Researcher: The target's N-terminal methionine lies right in the binding site, with two binder helices against it. The target is a DUF736 domain-containing protein from Alphaproteobacteria, and its partner is a 74-residue minibinder.

Target: MATIGTFSQKEGKWTGTIRTMTINVKAQMVPVAEPVEDGPAFRIFAGGAELGAAWREESKDGETPYLAVKLDDPGFDKPIRAAFFEKEEDGSGVLVWNRQKLN

Starting binder: SNDIKLTSKQAFDLFKAVYLSDDPDQVLLDFLKKNGLLRGGAGGVEGDKRALMDVLETHFDKMFDDFDRKDKNQ

Predicted structure:
Amino acid sequence: MATIGTFSQKEGKWTGTIRTMTINVKAQMVPVAEPVEDGPAFRIFAGGAELGAAWREESKDGETPYLAVKLDDPGFDKPIRAAFFEKEEDGSGVLVWNRQKLN
Amino acid sequence: SNDIKLTSKQAFDLFKAVYLSDDPDQVLLDFLKKNGLLRGGAGGVEGDKRALMDVLETHFDKMFDDFDRKDKNQ
């Protein structure tokens, strides 16, 4: 488990940094103005390049909301999966990556 | 490991609190104390924290597995 990004919200837009050993970019999560059913709630950009998207998800058992994030770029070996958690107290948020365990 | 049973909501809420806190160890310790999960076994408090974190990570991995299945079906 690792925090790979830290973000702050202004007027519905998240701005922050994604940093790993191979990625170091400023990124924006821009809300989708008219989201479609099962479509993304945010599109994610770095310097004009689209990195991916975020979907509103809920734990079925607890109905707890979170943002499921998928990042992909031709330079990535595999798509990056992460969860985004908002700290409502101060408008900050963290992007948490987990290494998916193989069978 | 099998001694700790959490609902998906409990696991997710605690996992979120751990990663949003300035002091993750204290978050885990407070949860163990409040729920009577401090066992004092061979690993002591550190062993109990590790076991709790392993349970949380298992729930988190399941959430991503479910998301991946939905994404591929749509």

Modeller: Binder helices 1 and 3 and the loop that follows lie across the target's strands and neighbouring loops. Every structure and binding effect here is computed, and none is measured. Each design is built on the best so far, the incumbent, and compared with it.

Researcher: Does the binder's Y19F variant retain less affinity than the start?

Modeller: No, it is predicted to retain about the same. In helix 1, Y19 rests on target M1 and V96. Phenylalanine keeps both and adds target A2, suggesting that the ring matters more than the hydroxyl. The start remains the incumbent.

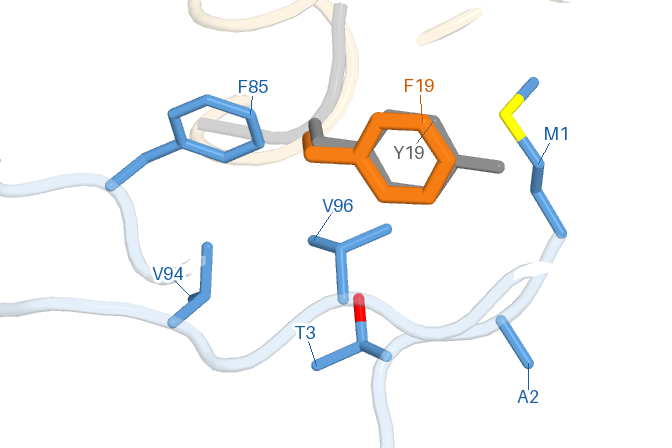
Y19F is shown with the old side chain gray, the new one orange, and target residues including M1, A2 and V96 blue. These views use one predicted model apiece and draw its polar contacts as dashes; a bond that most other predictions lack is treated as absent in the text.

Researcher: Would F12D be considered an affinity-maturing mutation?

Modeller: No, it erodes predicted affinity and is dropped. F12, in helix 1, lies against target T64, Y66 and F85. The variant cannot be placed reliably, so its contacts are unknown, but a carboxylate may be costly to bury beside those rings.

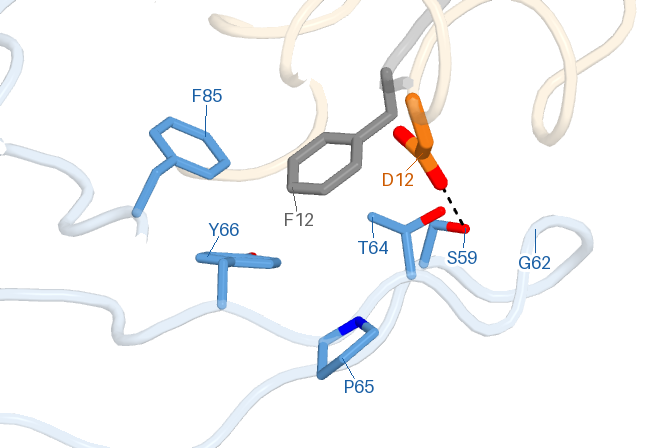
F12D is shown with target T64, Y66 and F85.

Researcher: Good or bad for binding: K16N with F60Y?

Modeller: Bad, by prediction, so neither stays. Binder K16 leans on target F85, while F60 in helix 3 meets target M1, A83 and N98. One side chain shortens and the other gains a hydroxyl, but with no dependable pose and both changed together, the cause stays open.

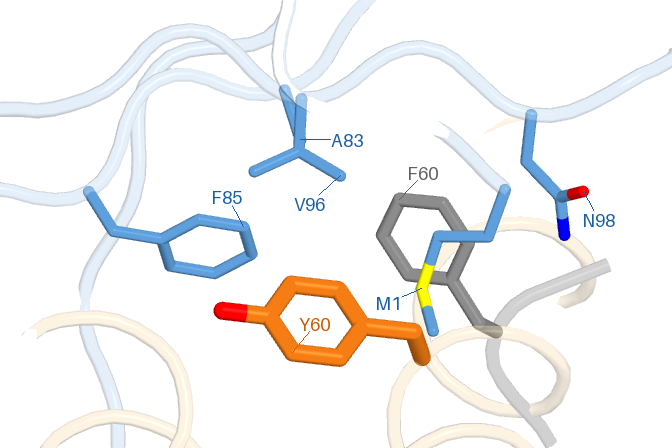
F60Y is shown with target M1, A83 and N98.

Researcher: What consequence do L20A and D71E have for binding?

Modeller: Modelled binding becomes weaker, and the start stands. Binder L20 covers target F85, K87 and V94, and loop residue D71 forms a salt bridge with target K70. Alanine would offer less hydrophobic surface and glutamate would shift the charge outward, though the new complex is too uncertain to confirm either effect.

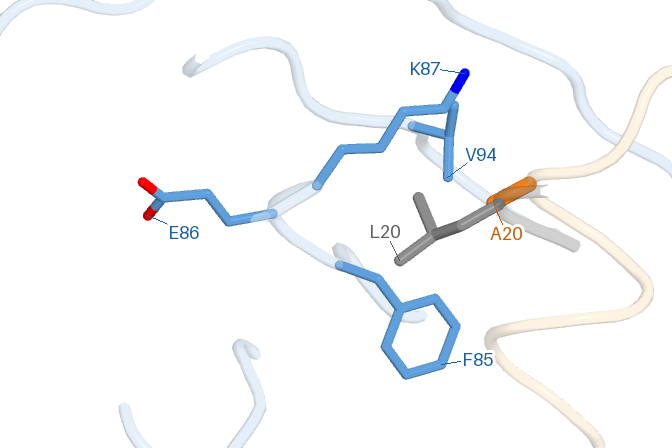
L20A is shown with target F85, K87 and V94.

Researcher: Does the design with F15I and K72F retain less affinity than the incumbent?

Modeller: No, it is predicted to hold far more and becomes the incumbent. In helix 1, I15 keeps the phenylalanine's contacts with target M1 and F85 but gives up V96. Binder Y19 now hydrogen-bonds to the backbone of target M1, and binder F60 reaches target W97. Neither lysine nor phenylalanine at loop position 72 engages the target consistently here. The smaller isoleucine may let its neighbours settle closer, but the gain belongs to the pair.

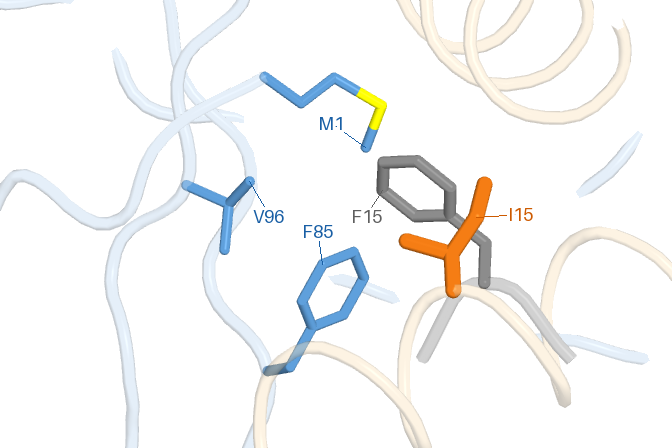
F15I is shown with target M1, F85 and V96.

Researcher: Would E57D with F64Y mature affinity?

Modeller: No, computed affinity erodes, so both are left behind. Shortening binder E57 in helix 3 nearly removes its contact with target M1. Y64 keeps the ring against target R81, A82 and A83 and adds hydrogen bonds to the backbone of those alanines. However, binder M63 leaves target F85 and binder F67 leaves target W55, so lost packing may outweigh the new bonds.

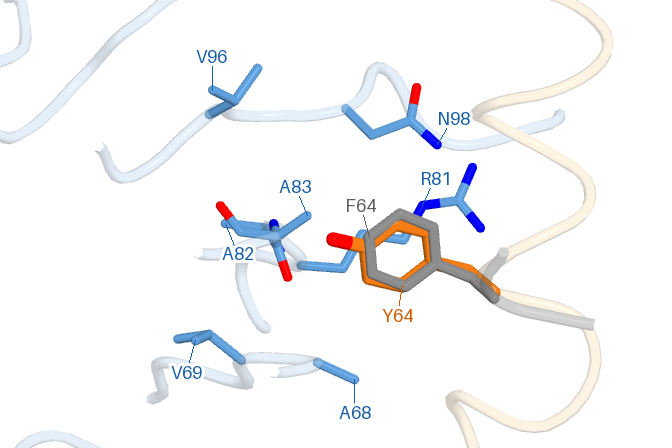
F64Y is shown with target R81, A82, A83 and N98.

Researcher: Are Y19W and D71L good or bad for binding?

Modeller: Very bad in the prediction, and neither is kept. Tryptophan still meets target M1 and V96 but loses target A2 and the hydrogen bond to M1. L71 settles on target W55 and K70, where aspartate only grazed W55, while binder M63 loses its bond to target Y66 and its contact with F85. The larger ring or the newly hydrophobic loop residue may disturb the fit.

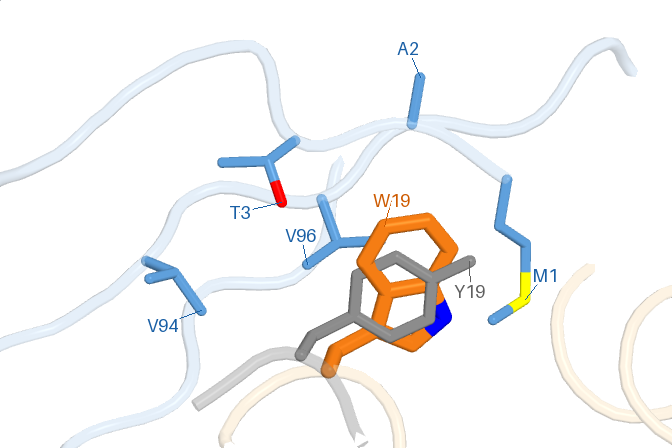
Y19W is shown with target M1, A2 and V96.

Researcher: What do F67T and K70L do to binding?

Modeller: Binding is expected to weaken, so the incumbent stays. In the binder's loop, F67 spans target W55, A68, V69, K70 and R81, whereas threonine only brushes R81. Leucine removes the salt bridge from binder K70 to target E57, although binder R69 takes it over. That makes the missing ring a plausible cause, without isolating it.

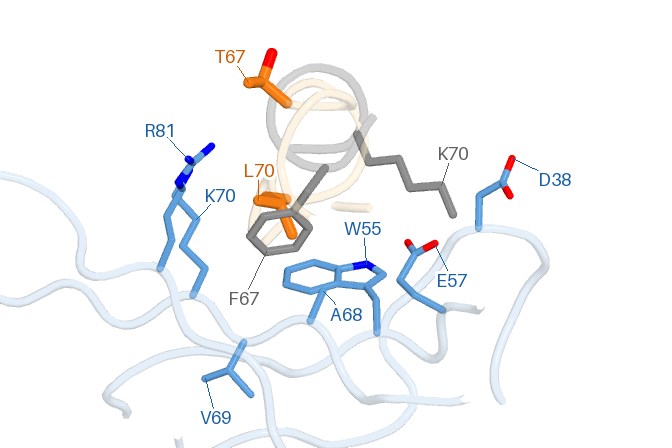
F67T and K70L are shown with target W55, E57, A68 and R81.

Researcher: Does the variant with T58D and D61N retain less affinity?

Modeller: No, it holds more predicted affinity, and both mutations carry forward. In helix 3, T58 has no lasting partner, while D58 forms a salt bridge with target K101. Binder N61 preserves the aspartate's hydrogen bond to target N98. Together they move a negative charge along the helix, perhaps to where the target complements it better.

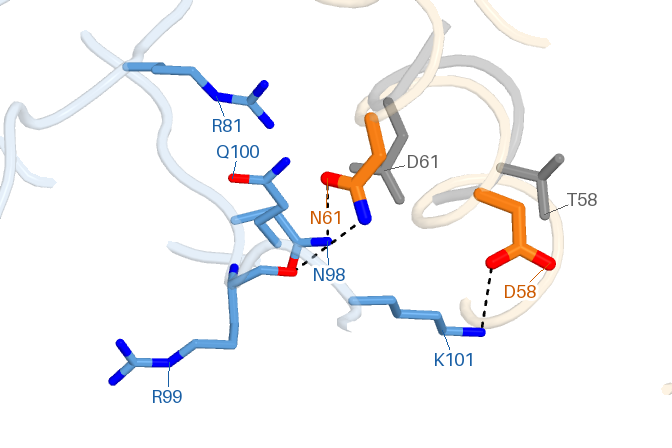
D61N and T58D are shown with target R81, N98 and K101.

Researcher: Would E57R with F60Y count as affinity-maturing?

Modeller: No, modelled affinity falls, and the pair is discarded. Binder E57 touches target M1 and N98, but arginine keeps only M1. Y60 retains the phenylalanine's packing and adds hydrogen bonds to the backbone of target A83 and V96. The contacts do not clearly explain the loss, though burying a hydroxyl can cost more than its bonds repay.

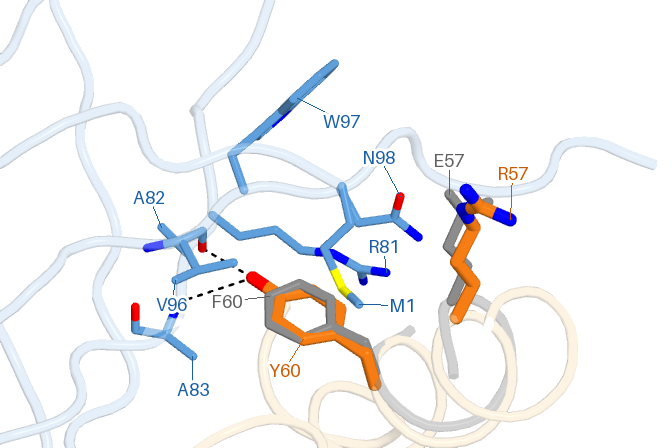
F60Y and E57R are shown with target M1, A83, V96 and N98.

Researcher: Good or bad for binding: F12T?

Modeller: Good, by prediction, and it joins the incumbent. F12 touches target S59, T64, Y66 and F85, while threonine keeps only T64. Nearby, binder S8 gains a hydrogen bond to the backbone of target K60, and the backbone of binder K9 bonds to target D61. A small, neutral residue may let helix 1 fit this target loop better, without the charge that aspartate brings.

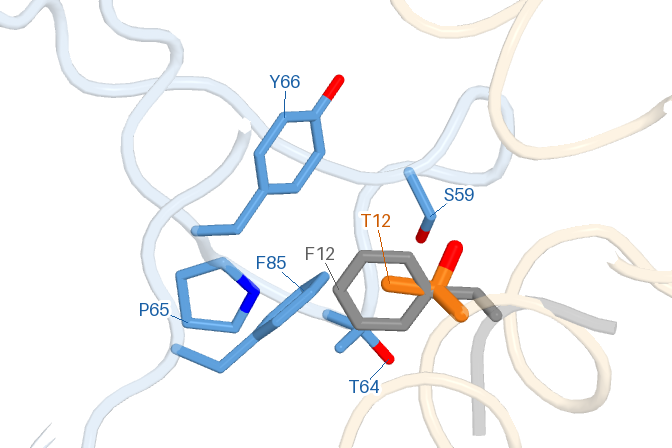
F12T is shown with target S59, T64, Y66 and F85.

Researcher: What consequence do K16R and M63K have?

Modeller: Predicted binding becomes much weaker, so neither is adopted. Arginine keeps binder K16's contacts with target F85 and the E86 backbone but loses the salt bridge to target E88. In helix 3, M63 lies against target Y66 and F85, whereas lysine leaves both to pair with target E63. That ion pair may be a poor trade for hydrophobic cover over the rings.

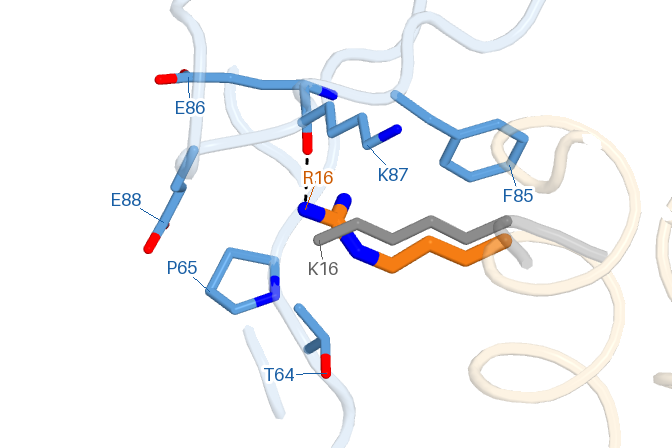
K16R is shown with target T64, F85, E86 and E88.

Researcher: Does the F64M variant retain less affinity than the incumbent?

Modeller: No, computed affinity is about the same, and F64 stays. Methionine lies on target R81, A82 and A83 just as phenylalanine does, so this patch seems to accept a flexible hydrophobic chain in place of a ring.

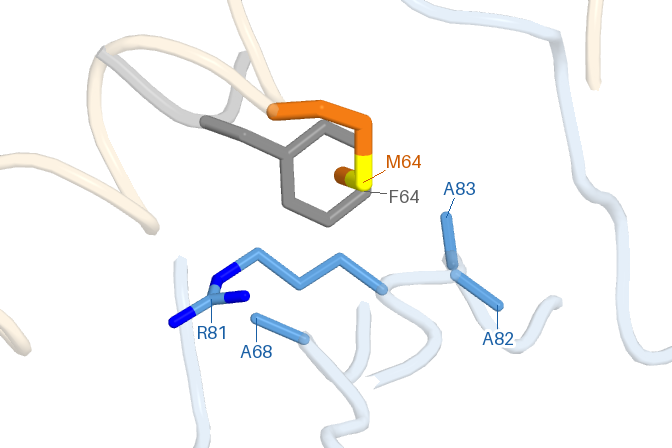
F64M is shown with target A68, R81, A82 and A83.

Researcher: Would F60P with K62I mature affinity?

Modeller: No, predicted affinity erodes sharply, and both are rejected. Binder F60 nestles among target M1, A83, V96, W97 and N98, and proline holds none of them. I62 merely skims target Y66, while K62 has no regular contact. Binder N61 also loses its bond to target N98. Proline lacks a backbone amide hydrogen, so it may distort helix 3 as well as vacate the pocket.

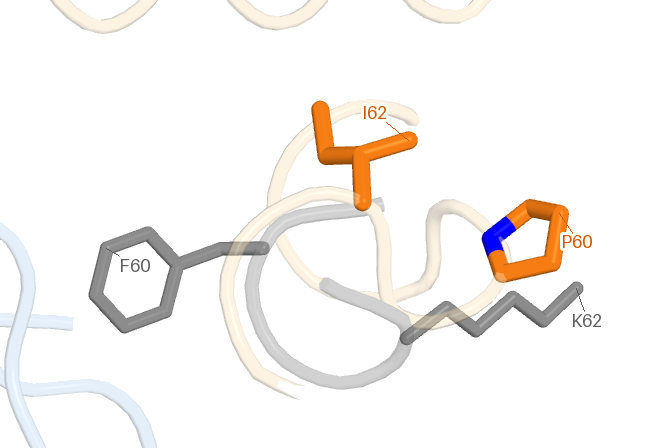
F60P and K62I are shown with the old binder laid onto the new pose and no target residue close enough to draw.

Researcher: Good or bad for binding: I15W with Q74N?

Modeller: Very bad, as modelled, leaving the incumbent in place. Tryptophan touches target M1 and F85 as isoleucine does, but binder S8 and Y19 lose their hydrogen bonds to the target backbone. At the binder's tip, Q74 faintly contacts target G39, P40 and R43, and asparagine only P40. Crowding at position 15 seems the likelier cause, though the pair is not separated.

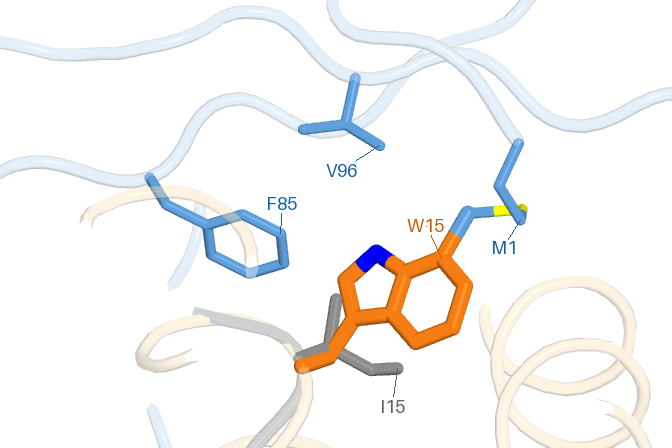
I15W is shown with target M1, F85 and V96.

Researcher: How does D71H affect binding?

Modeller: Predicted binding is essentially unchanged, so D71 remains. The aspartate hardly reaches target W55, while histidine rests on it and makes a backbone hydrogen bond to target K70. Extra contact at this loop position brings no evident benefit.

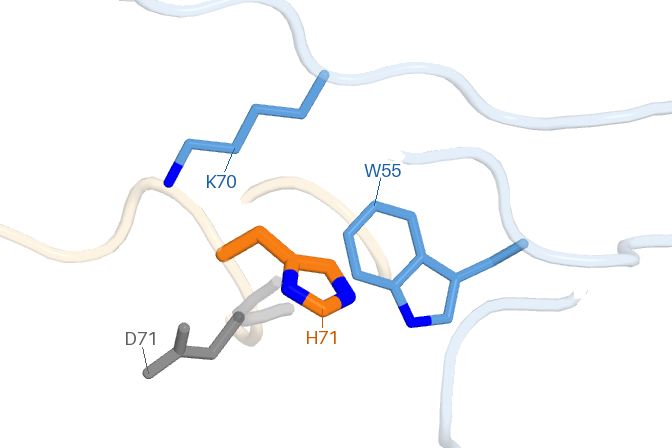
D71H is shown with target W55 and K70, with the old binder laid onto the new pose.

Researcher: Does Y19F retain less affinity when made on the present incumbent?

Modeller: No, it is again expected to retain about the same, and Y19 stays. Phenylalanine keeps target M1, A2 and V96 but cannot hydrogen-bond to the M1 backbone. That bond therefore looks dispensable, and its loss alone probably does not explain the tryptophan designs.

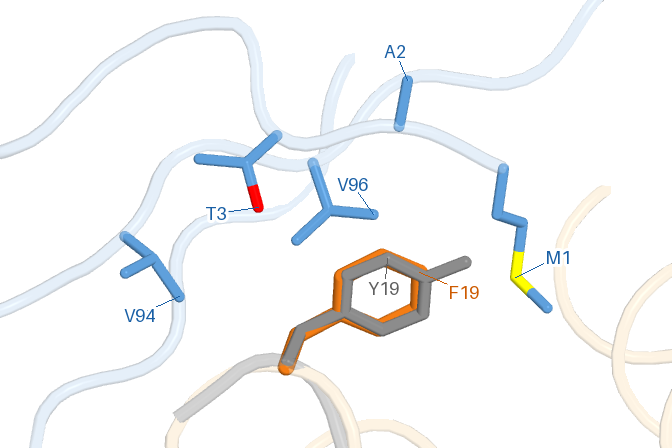
Y19F is shown with target M1, A2 and V96.

Researcher: Would D13I be an affinity-maturing mutation?

Modeller: No, it lowers computed affinity and is set aside. In helix 1, D13 hydrogen-bonds to target T64, which isoleucine can only lean against. Binder S8 also loses its bond to the backbone of target K60. This edge of the site appears to suit a polar partner.

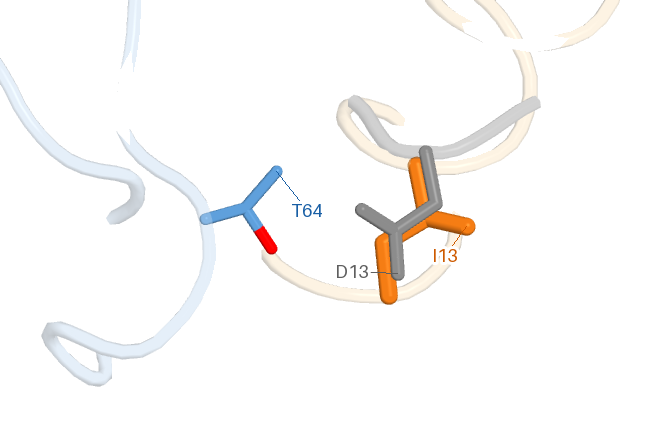
D13I is shown with target T64.

Researcher: Are I15H and Y19R good or bad for binding?

Modeller: Very bad, according to the prediction, and neither carries forward. H15 still meets target M1 and F85. R19 keeps target M1 and V96 and adds F85, but loses A2 and the backbone bond. Much of the contact survives, so the penalty may come from placing polar and charged groups on a hydrophobic patch.

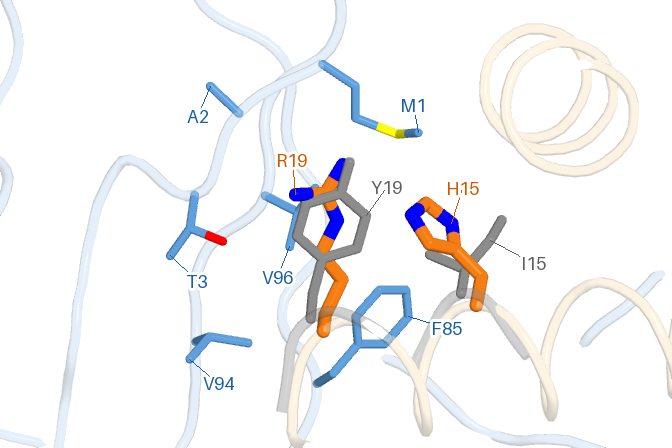
Y19R and I15H are shown with target M1, A2, F85 and V96.

Researcher: Which design ranks best overall?

Modeller: The one carrying F12T, F15I, T58D, D61N and K72F. Its predicted binding is far better than the start's, and its interface is modelled with confidence. In this complex binder F72 lies against target L51, G52, W55, K70 and D72, while the salt bridge from binder D58 does not persist.

Its sequence: SNDIKLTSKQATDLIKAVYLSDDPDQVLLDFLKKNGLLRGGAGGVEGDKRALMDVLEDHFNKMFDDFDRKDFNQ

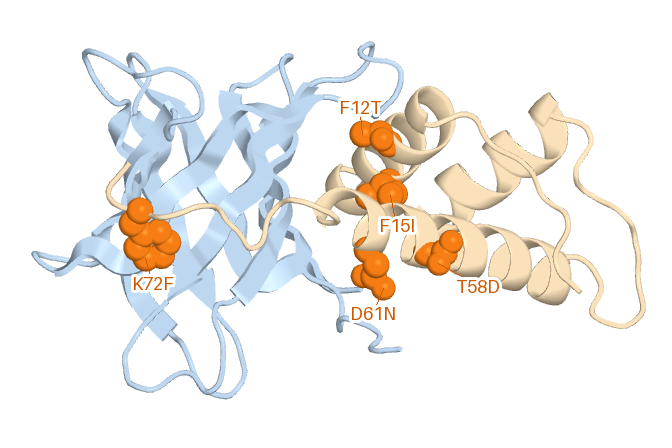
The whole final complex is shown with the target pale blue, the binder pale orange, and side chains that differ from the start as orange spheres.

Researcher: What does this target want from a binder?

Modeller: The predictions favor hydrophobic cover over target M1, F85 and the nearby strands. On helix 1, that means isoleucine at 15, tyrosine or phenylalanine at 19, and leucine at 20. On helix 3, it means phenylalanine at 60, methionine at 63, and phenylalanine or methionine at 64, with loop residue F67 reaching target W55. Several of these preferences rest on paired mutations and are correspondingly less certain.

Around that core, they favor polar binder residues: a small, neutral threonine at 12 and a hydrogen-bonding aspartate at 13 beside target T64, lysine at 16 facing target E88, and D58 together with N61 near target N98. Binder position 71 takes aspartate or histidine about equally.

They disfavor designs with tryptophan at 15 or 19, charge at 12, 19 or 63, proline or tyrosine at 60, or shortened side chains at 20 or 67. Added hydrogen bonds do not reliably improve predicted binding, so a well-fitting hydrophobic core comes first.